# Recognition of a DUF192 protein by a minibinder

The target was a DUF192 domain-containing protein from Candidatus Micrarchaeota.

Target sequence: MSFPAEFEIADTMLKRARGLMFRSKIEKPLLFILPSESRESSTIHSFFVAFPFDAVFLNSKGIVVDIRENIQPFTLRITPVKPAKYIIELRAGEVRRRKIRIGSKLLRKAYI

Starting minibinder: MSEKEKLREKFKKAFMEMNKKHPDASSDERMRIFFSYLKKNPELYDVFIEIFEKEFGGDEELAELFLEEIQ

Modelled complex:
């Protein structure tokens, strides 16, 4: 079963840099599409983010390779344990509520 | 706690207060409001520069785009 049909897409350098910065809440999941599949390019931060959130890291096959729950505001340099091509940022608690686990396939095809 | 750590805490508090004060503003409006505040508070602006260099240093194109947004 695929993840929610509607994402906000961060597929440019500026959109990825902005992420959740200066937002009051997450309206819908934010999908980051990264320029390469590496640990460095998939390092994130919560700089200028005012609320906790969950992050899910996915390889190019849409399979979960790392999960960070309840990331607090102003957490710098969150690097996944394995290379990722996609990152999904969710409201805090959504990983648990949706029962997302390492190895879950959340994206059926390469989601451009 | 060092003076630099105290400034970082003051920076975080100012950001959190600004965000709470403007619940109906857009993210772009909040960003403009916060950077207007930083321009009046040079020690806090220096904290922003330090963090920006750590997170985005070496990417001149991104730096220009981001700085354009804070005008």
């Amino acid at each position: 079963m695929s993840f929610p049909a509607e994402f906000e897409i961060a597929d440019t350098m500026l959109k990825r840099a902005r992420g959740l910065m200066f937002r009051s809440k997450i309206e819908k999941p934010l999908l980051f599409i990264l320029p390469s599949e590496s640990r460095e390019s998939s390092t994130i931060h919560s700089f200028f983010v005012a609320f906790p959130f969950d992050a899910v890291f996915l390889n190019s096959k849409g399979i979960v390779v790392d999960i960070r729950e309840n990331i607090q505001p102003f957490t710098l340099r969150i690097t996944p344990v394995k290379p990722a091509k996609y990152i999904i940022e969710l409201r805090a608690g959504e990983v648990r509520r949706r029962k997302i686990r390492i190895g879950s396939k959340l994206l059926r095809k390469a989601y451009i | 706690m060092s003076e630099k750590e105290k400034l970082r805490e003051k920076f975080k508090k100012a950001f959190m207060e600004m965000n709470k004060k403007h619940p109906d503003a857009s993210s772009d409006e909040r960003m403009r409001i916060f950077f207007s505040y930083l321009k009046k508070n040079p020690e806090l602006y220096d904290v922003f520069i330090e963090i920006f260099e750590k997170e985005f240093g070496g990417d001149e194109e991104l730096a220009e785009l981001f700085l354009e947004e804070i005008q």

Nothing was tested at the bench; all structures and effects on binding were a model's predictions.

## The aromatic patch and the target helix

The first design made the binder replacements F11->Y, F34->M, E61->Q and L62->F. The calculation strongly disfavored it against the starting sequence, which remained the incumbent, the best design so far and the parent of the next. Binder F11 and F34 had between them covered target F22, F47, F48 and F74, while binder E61 and L62 had met the target helix around M13. No reliable binding mode emerged, and no single replacement could be blamed.

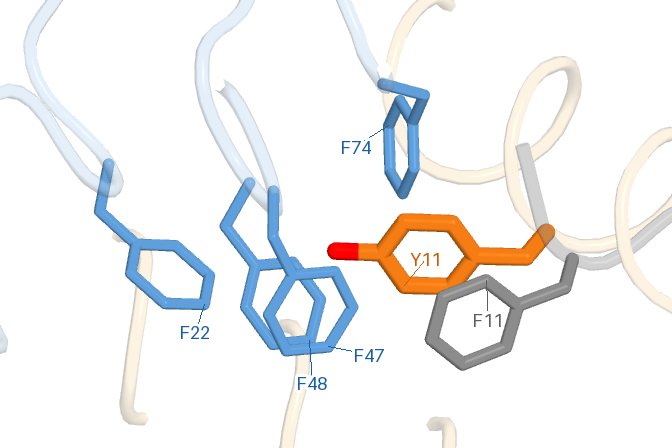
F11->Y, with the variant overlaid on the earlier pose, showing the old side chain in gray, the new in orange, and target F22, F47, F48 and F74 in blue. These views use one predicted model apiece and draw its polar contacts as dashes; only those that persist from model to model count as bonds in the text.

E69->S left the calculation essentially indifferent. The glutamate had formed a salt bridge with target R18, whereas the serine rested against target L14. That charge pair therefore seemed dispensable, although the replacement was not kept.

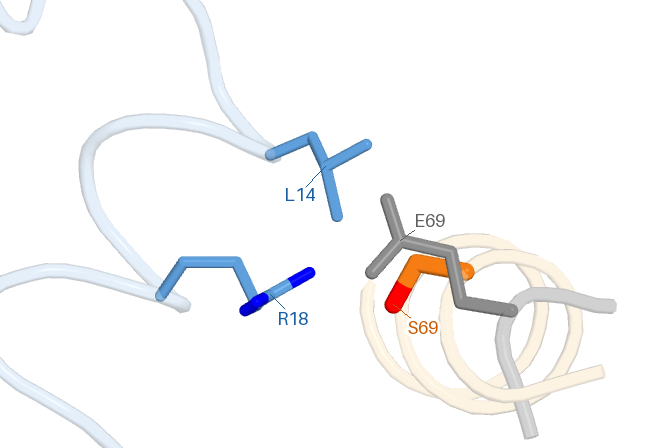
E69->S beside target L14 and R18.

F66->V was neither favored nor disfavored. The ring had lain against target R18 and M21, but the smaller valine only grazed target A17. Binder F11 also lost target F47, and binder L62 lost target A17. The thinner contacts did not explain the level result, and the incumbent kept its phenylalanine.

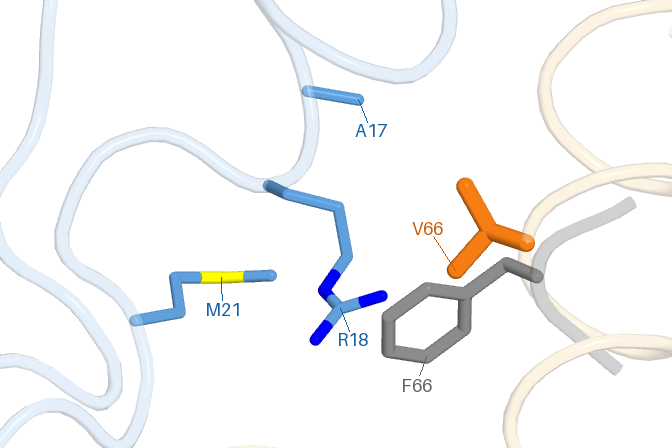
F66->V near target A17, R18 and M21.

R30->M came out about even with the incumbent and was set aside. Methionine still touched target F22 but gave up the arginine's hydrogen bond to that residue's backbone and its contact with target S24. Binder M18 and F35 also parted from target F22 and F48, respectively. The hydrogen bond apparently contributed little on balance.

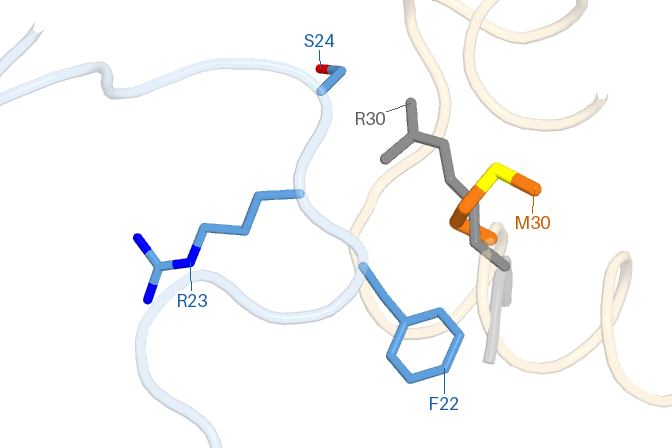
R30->M along target F22, R23 and S24.

The next design combined M31->F, F34->V, E55->Y and E69->Y, and was heavily disfavored. Binder M31 and F34 had both pressed on target F22, binder E55 had met target H45 and L76, and binder E69 had paired with target R18. Adding bulky rings while removing another may have spoiled the fit, but the resulting complex was too uncertain to tell.

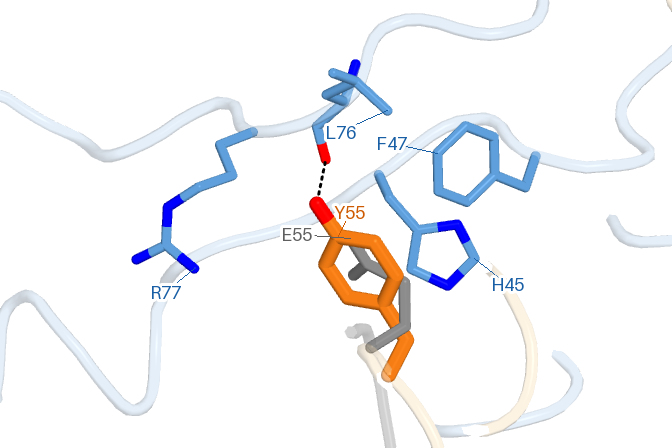
E55->Y with target H45, F47, L76 and R77.

L62->M was favored by the calculation and became the incumbent. Leucine had touched target M13, L14 and A17; methionine, longer and unbranched, reached target M21 instead. Binder S27 gained a backbone hydrogen bond to target R18, and binder F48 and F56 picked up target F47.

In exchange, binder M31 and E69 lost target R18, and binder F35 lost target F22. Such scattered changes suggested that the flexible side chain let the whole binder settle differently.

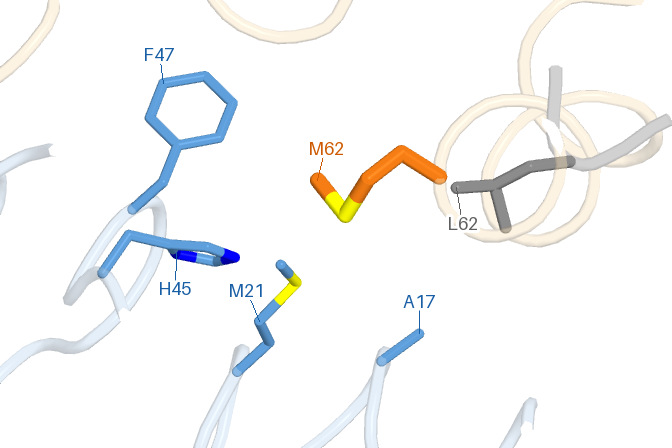
L62->M, with the old binder overlaid on the new pose, among target A17, M21, H45 and F47.

## The surface around target M21 and F22

With F11->P, R30->V, F34->M and E64->D, the design was strongly disfavored and could not be placed with confidence. Binder F11, R30 and F34 had engaged the aromatic patch formed by target F22, F48 and F74, while binder E64 had touched target L14. Proline lacks the amide hydrogen needed within a helix, making it a plausible but unproven cause.

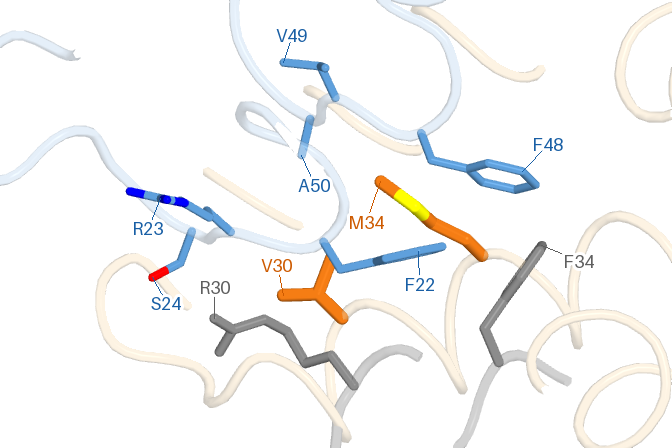
R30->V and F34->M facing target F22, R23, S24, F48, V49 and A50.

L65->F, made alone, was disfavored. The ring touched target A17, R18 and M21 just as the leucine had; binder M62 gained target A17, and binder E64 lost target L14. The contacts offered no clear explanation, though a broad, rigid ring may have fitted this helical surface less well than an aliphatic chain.

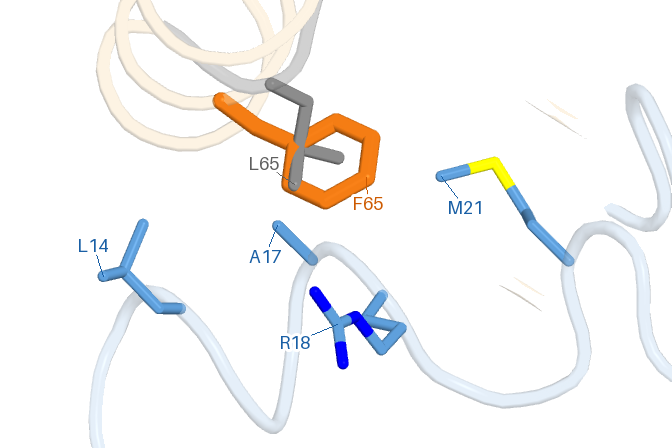
L65->F against target L14, A17, R18 and M21.

F15->Q, P23->S, F34->I and E55->Q together were sharply disfavored. Binder F15 had spanned target F22, F48, V49, A50 and F74, with binder F34 sharing target F22 and F48. Binder P23 had only brushed target S24, and binder E55 had engaged target L76 and R77. A polar amide amid so much hydrophobic surface was probably costly, although no dependable complex was available to support this.

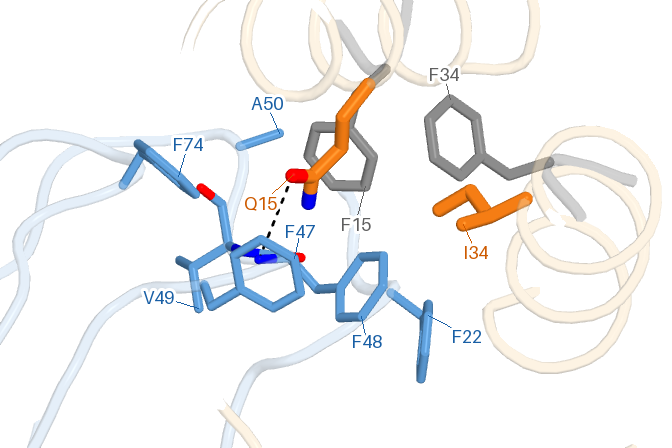
F15->Q and F34->I amid target F22, F47, F48, V49, A50 and F74.

Binder replacements F35->L, F48->I, L65->N and F66->Y followed, and the calculation disfavored them by a wide margin. The original side chains had formed a nonpolar face stretching from target A17 and M21 to target F47 and F48. Making that face both smaller and more polar could have harmed the interface or the binder's own core; its position on the target was left unresolved.

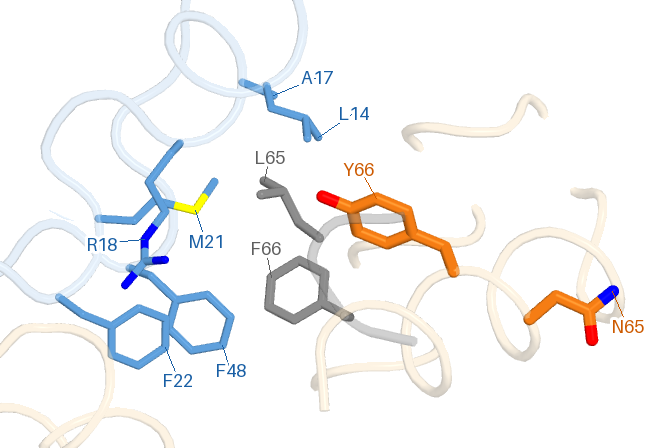
F66->Y and L65->N, with the variant overlaid on the earlier pose, near target L14, A17, R18, M21, F22 and F48.

E61->A and L65->I together were strongly favored, and both joined M62 in the incumbent. Each kept its predecessor's partners: target M13 for the alanine, and target A17, R18 and M21 for the isoleucine. Elsewhere, binder P23 gained a backbone hydrogen bond to target S24 and binder F66 reached target F22, while binder F48 lost target F47.

Alanine suits a helix and removed a charge beside a nonpolar residue, while isoleucine offered leucine's volume in another shape. Either could have improved the seating, and their effects were not separated.

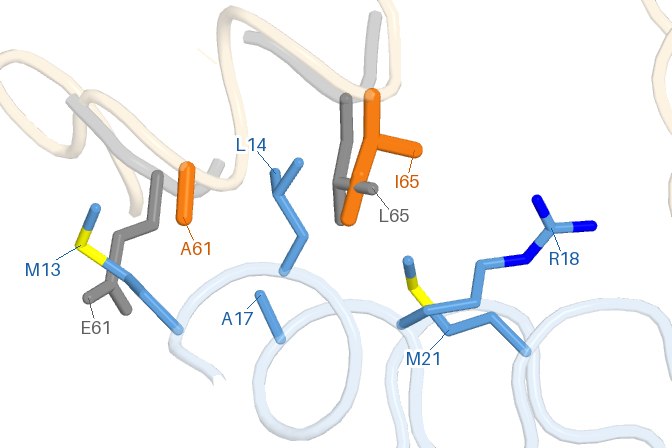
L65->I and E61->A along target M13, L14, A17, R18 and M21.

## The target's loops and arginines

A design bearing M18->I, D28->A, M31->D and F56->W was heavily disfavored, with no trustworthy placement. Binder M18 and M31 had touched target F22, binder D28 had formed a salt bridge with target R18, and binder F56 had met target H45 and F47. The lost charge pair, a carboxylate beside an aromatic ring and the bulk of tryptophan were all possible liabilities.

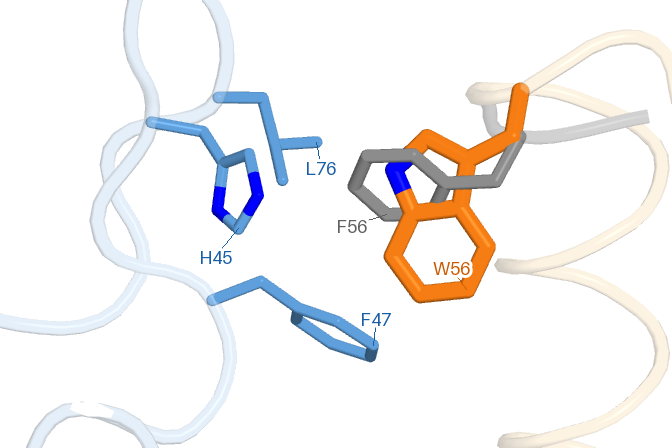
F56->W, with the variant overlaid on the earlier pose, beside target H45, F47 and L76.

M16->L made no appreciable difference to the calculation and was not retained. Leucine met target A50 and P73 as methionine had, suggesting that either nonpolar chain would serve. Binder F48 regained target F47, while binder P23 lost its hydrogen bond to target S24.

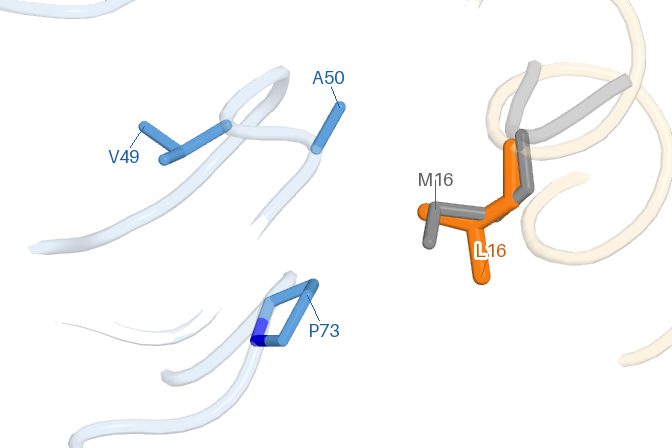
M16->L next to target V49, A50 and P73.

F15->M, M16->V, D28->Y and I65->L were strongly disfavored as a set. They removed the ring lying among target F22, F48 and F74, shortened the chain at target A50 and P73, took away an acid paired with target R18, and restored leucine against the target helix. The modelled complex was too doubtful to show which mattered most.

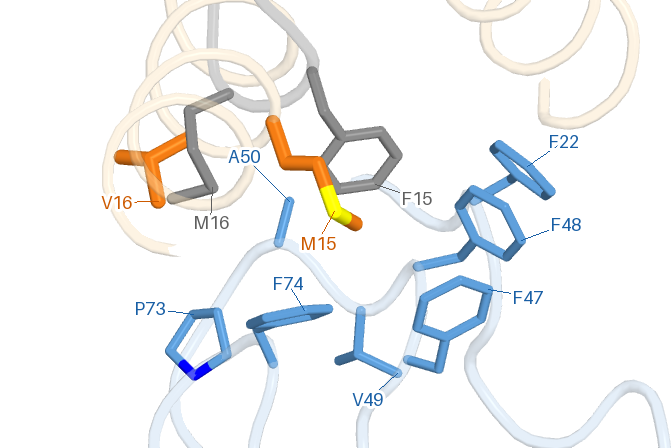
F15->M and M16->V among target F22, F47, F48, V49, A50, P73 and F74.

The combination of N19->V, S27->E, F52->M and E68->K was favored, and all four passed into the incumbent. Binder S27 had hydrogen-bonded to target R18; glutamate formed salt bridges with target R18 and R23 while still lying against target F22 and R23. Binder V19 kept the asparagine's contact with target A50 and added target S24.

Binder positions 52 and 68 had no persistent target contact before or after. An acid between neighboring arginines was the most evident explanation, but it was never tried alone.

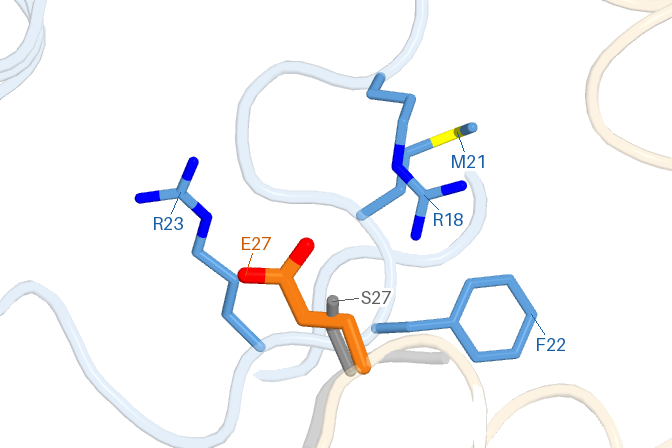
S27->E with target R18, M21, F22 and R23.

## The surface around target F47 and F48

The binder next received F35->Y, F48->L, E55->Q and F66->M, which the calculation strongly disfavored. Binder F66 had bridged target M21, F22 and F48, whereas methionine found no lasting partner. Binder L48 only skimmed target F48, and binder Y35 lost its predecessor's faint contact with target F22. Binder Q55 kept target F47 but not L76, and binder I65 slipped off target M21. The penalty plausibly reflected this general loosening of the packing.

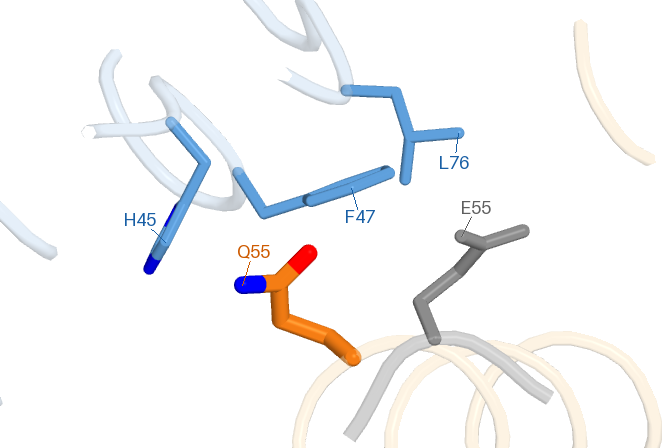
E55->Q near target H45, F47 and L76.

Pairing D28->Y with F48->L in the binder gave a disfavored design. Tyrosine could not replace the aspartate's salt bridge to target R18 and made no stable contact, and binder E27 lost its own bridge to that arginine. Leucine still rested on target F48, as phenylalanine had. This pointed toward lost charge pairing, without excluding a cost from the smaller side chain.

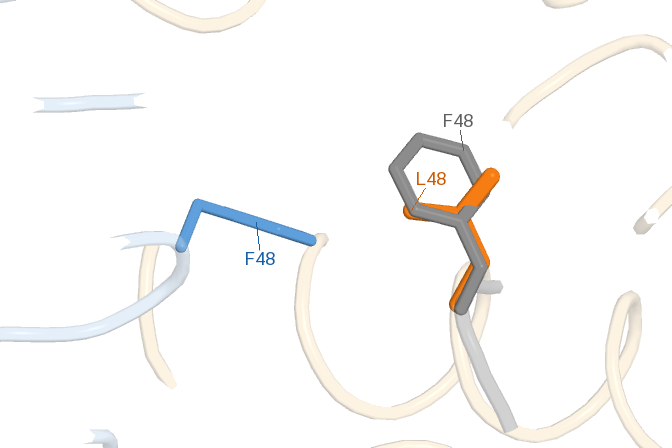
Binder F48->L opposite target F48.

F11->W, F15->W, D28->E and R30->L were disfavored by a large margin. Both tryptophans stayed on the aromatic patch, binder W11 adding target F47 and binder W15 losing target V49. Binder E28 kept its charge but not the salt bridge to target R18. Binder L30 lost the arginine's hydrogen bond and scarcely reached target F22, from which binder M18 and F34 also withdrew. The larger rings may have wedged the surfaces apart, though the accompanying replacements left this uncertain.

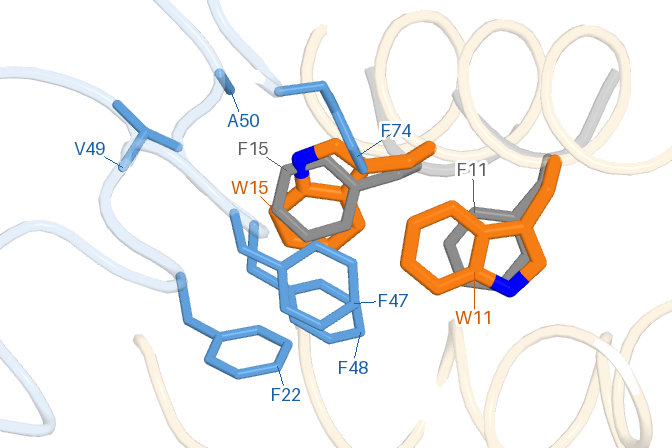
F15->W and F11->W against target F22, F47, F48, V49, A50 and F74.

## The interface as a whole

The best design carried N19->V, S27->E, F52->M, E61->A, L62->M, L65->I and E68->K. The calculation strongly favored it over the start and predicted its interface with confidence.

Final minibinder: MSEKEKLREKFKKAFMEMVKKHPDASEDERMRIFFSYLKKNPELYDVFIEIMEKEFGGDEAMAEIFLKEIQ

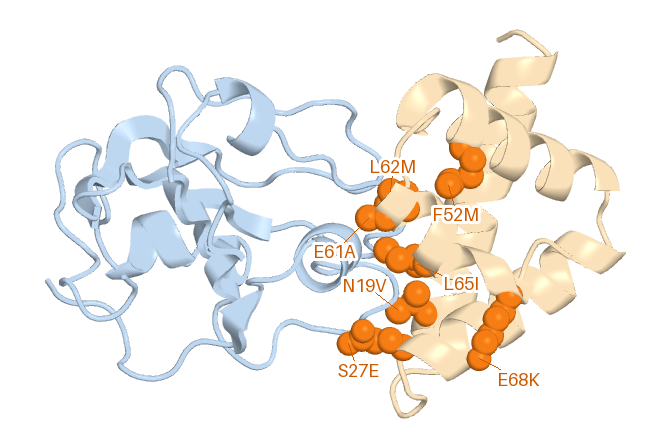
The final complex, with the target in pale blue, the binder in pale orange and side chains differing from the start as orange spheres.

The predictions favored a hydrophobic center, with binder F11, F15, F34, F48, F56 and F66 spread over target F22, F47, F48 and F74. Every combination that altered one of these binder rings was disfavored, but none isolated its contribution, and F66->V alone was neutral in the starting design.

Against the target helix and adjoining M21, they favored nonaromatic, nonpolar side chains: methionine at binder position 62 and, as a pair, alanine at 61 and isoleucine at 65. Facing target R18 and R23, the preferred design held glutamate at binder position 27 and aspartate at 28. Binder positions 16, 30 and 69 each tolerated a single replacement when it was tried.

The predictions argued against phenylalanine at binder position 65 and, less directly, against resizing the central rings, putting polar groups among them or removing the acid at binder position 28. Overall, they favored a closely fitted phenylalanine face for the target's loops, aliphatic side chains along its helix, and carboxylates within reach of its arginines.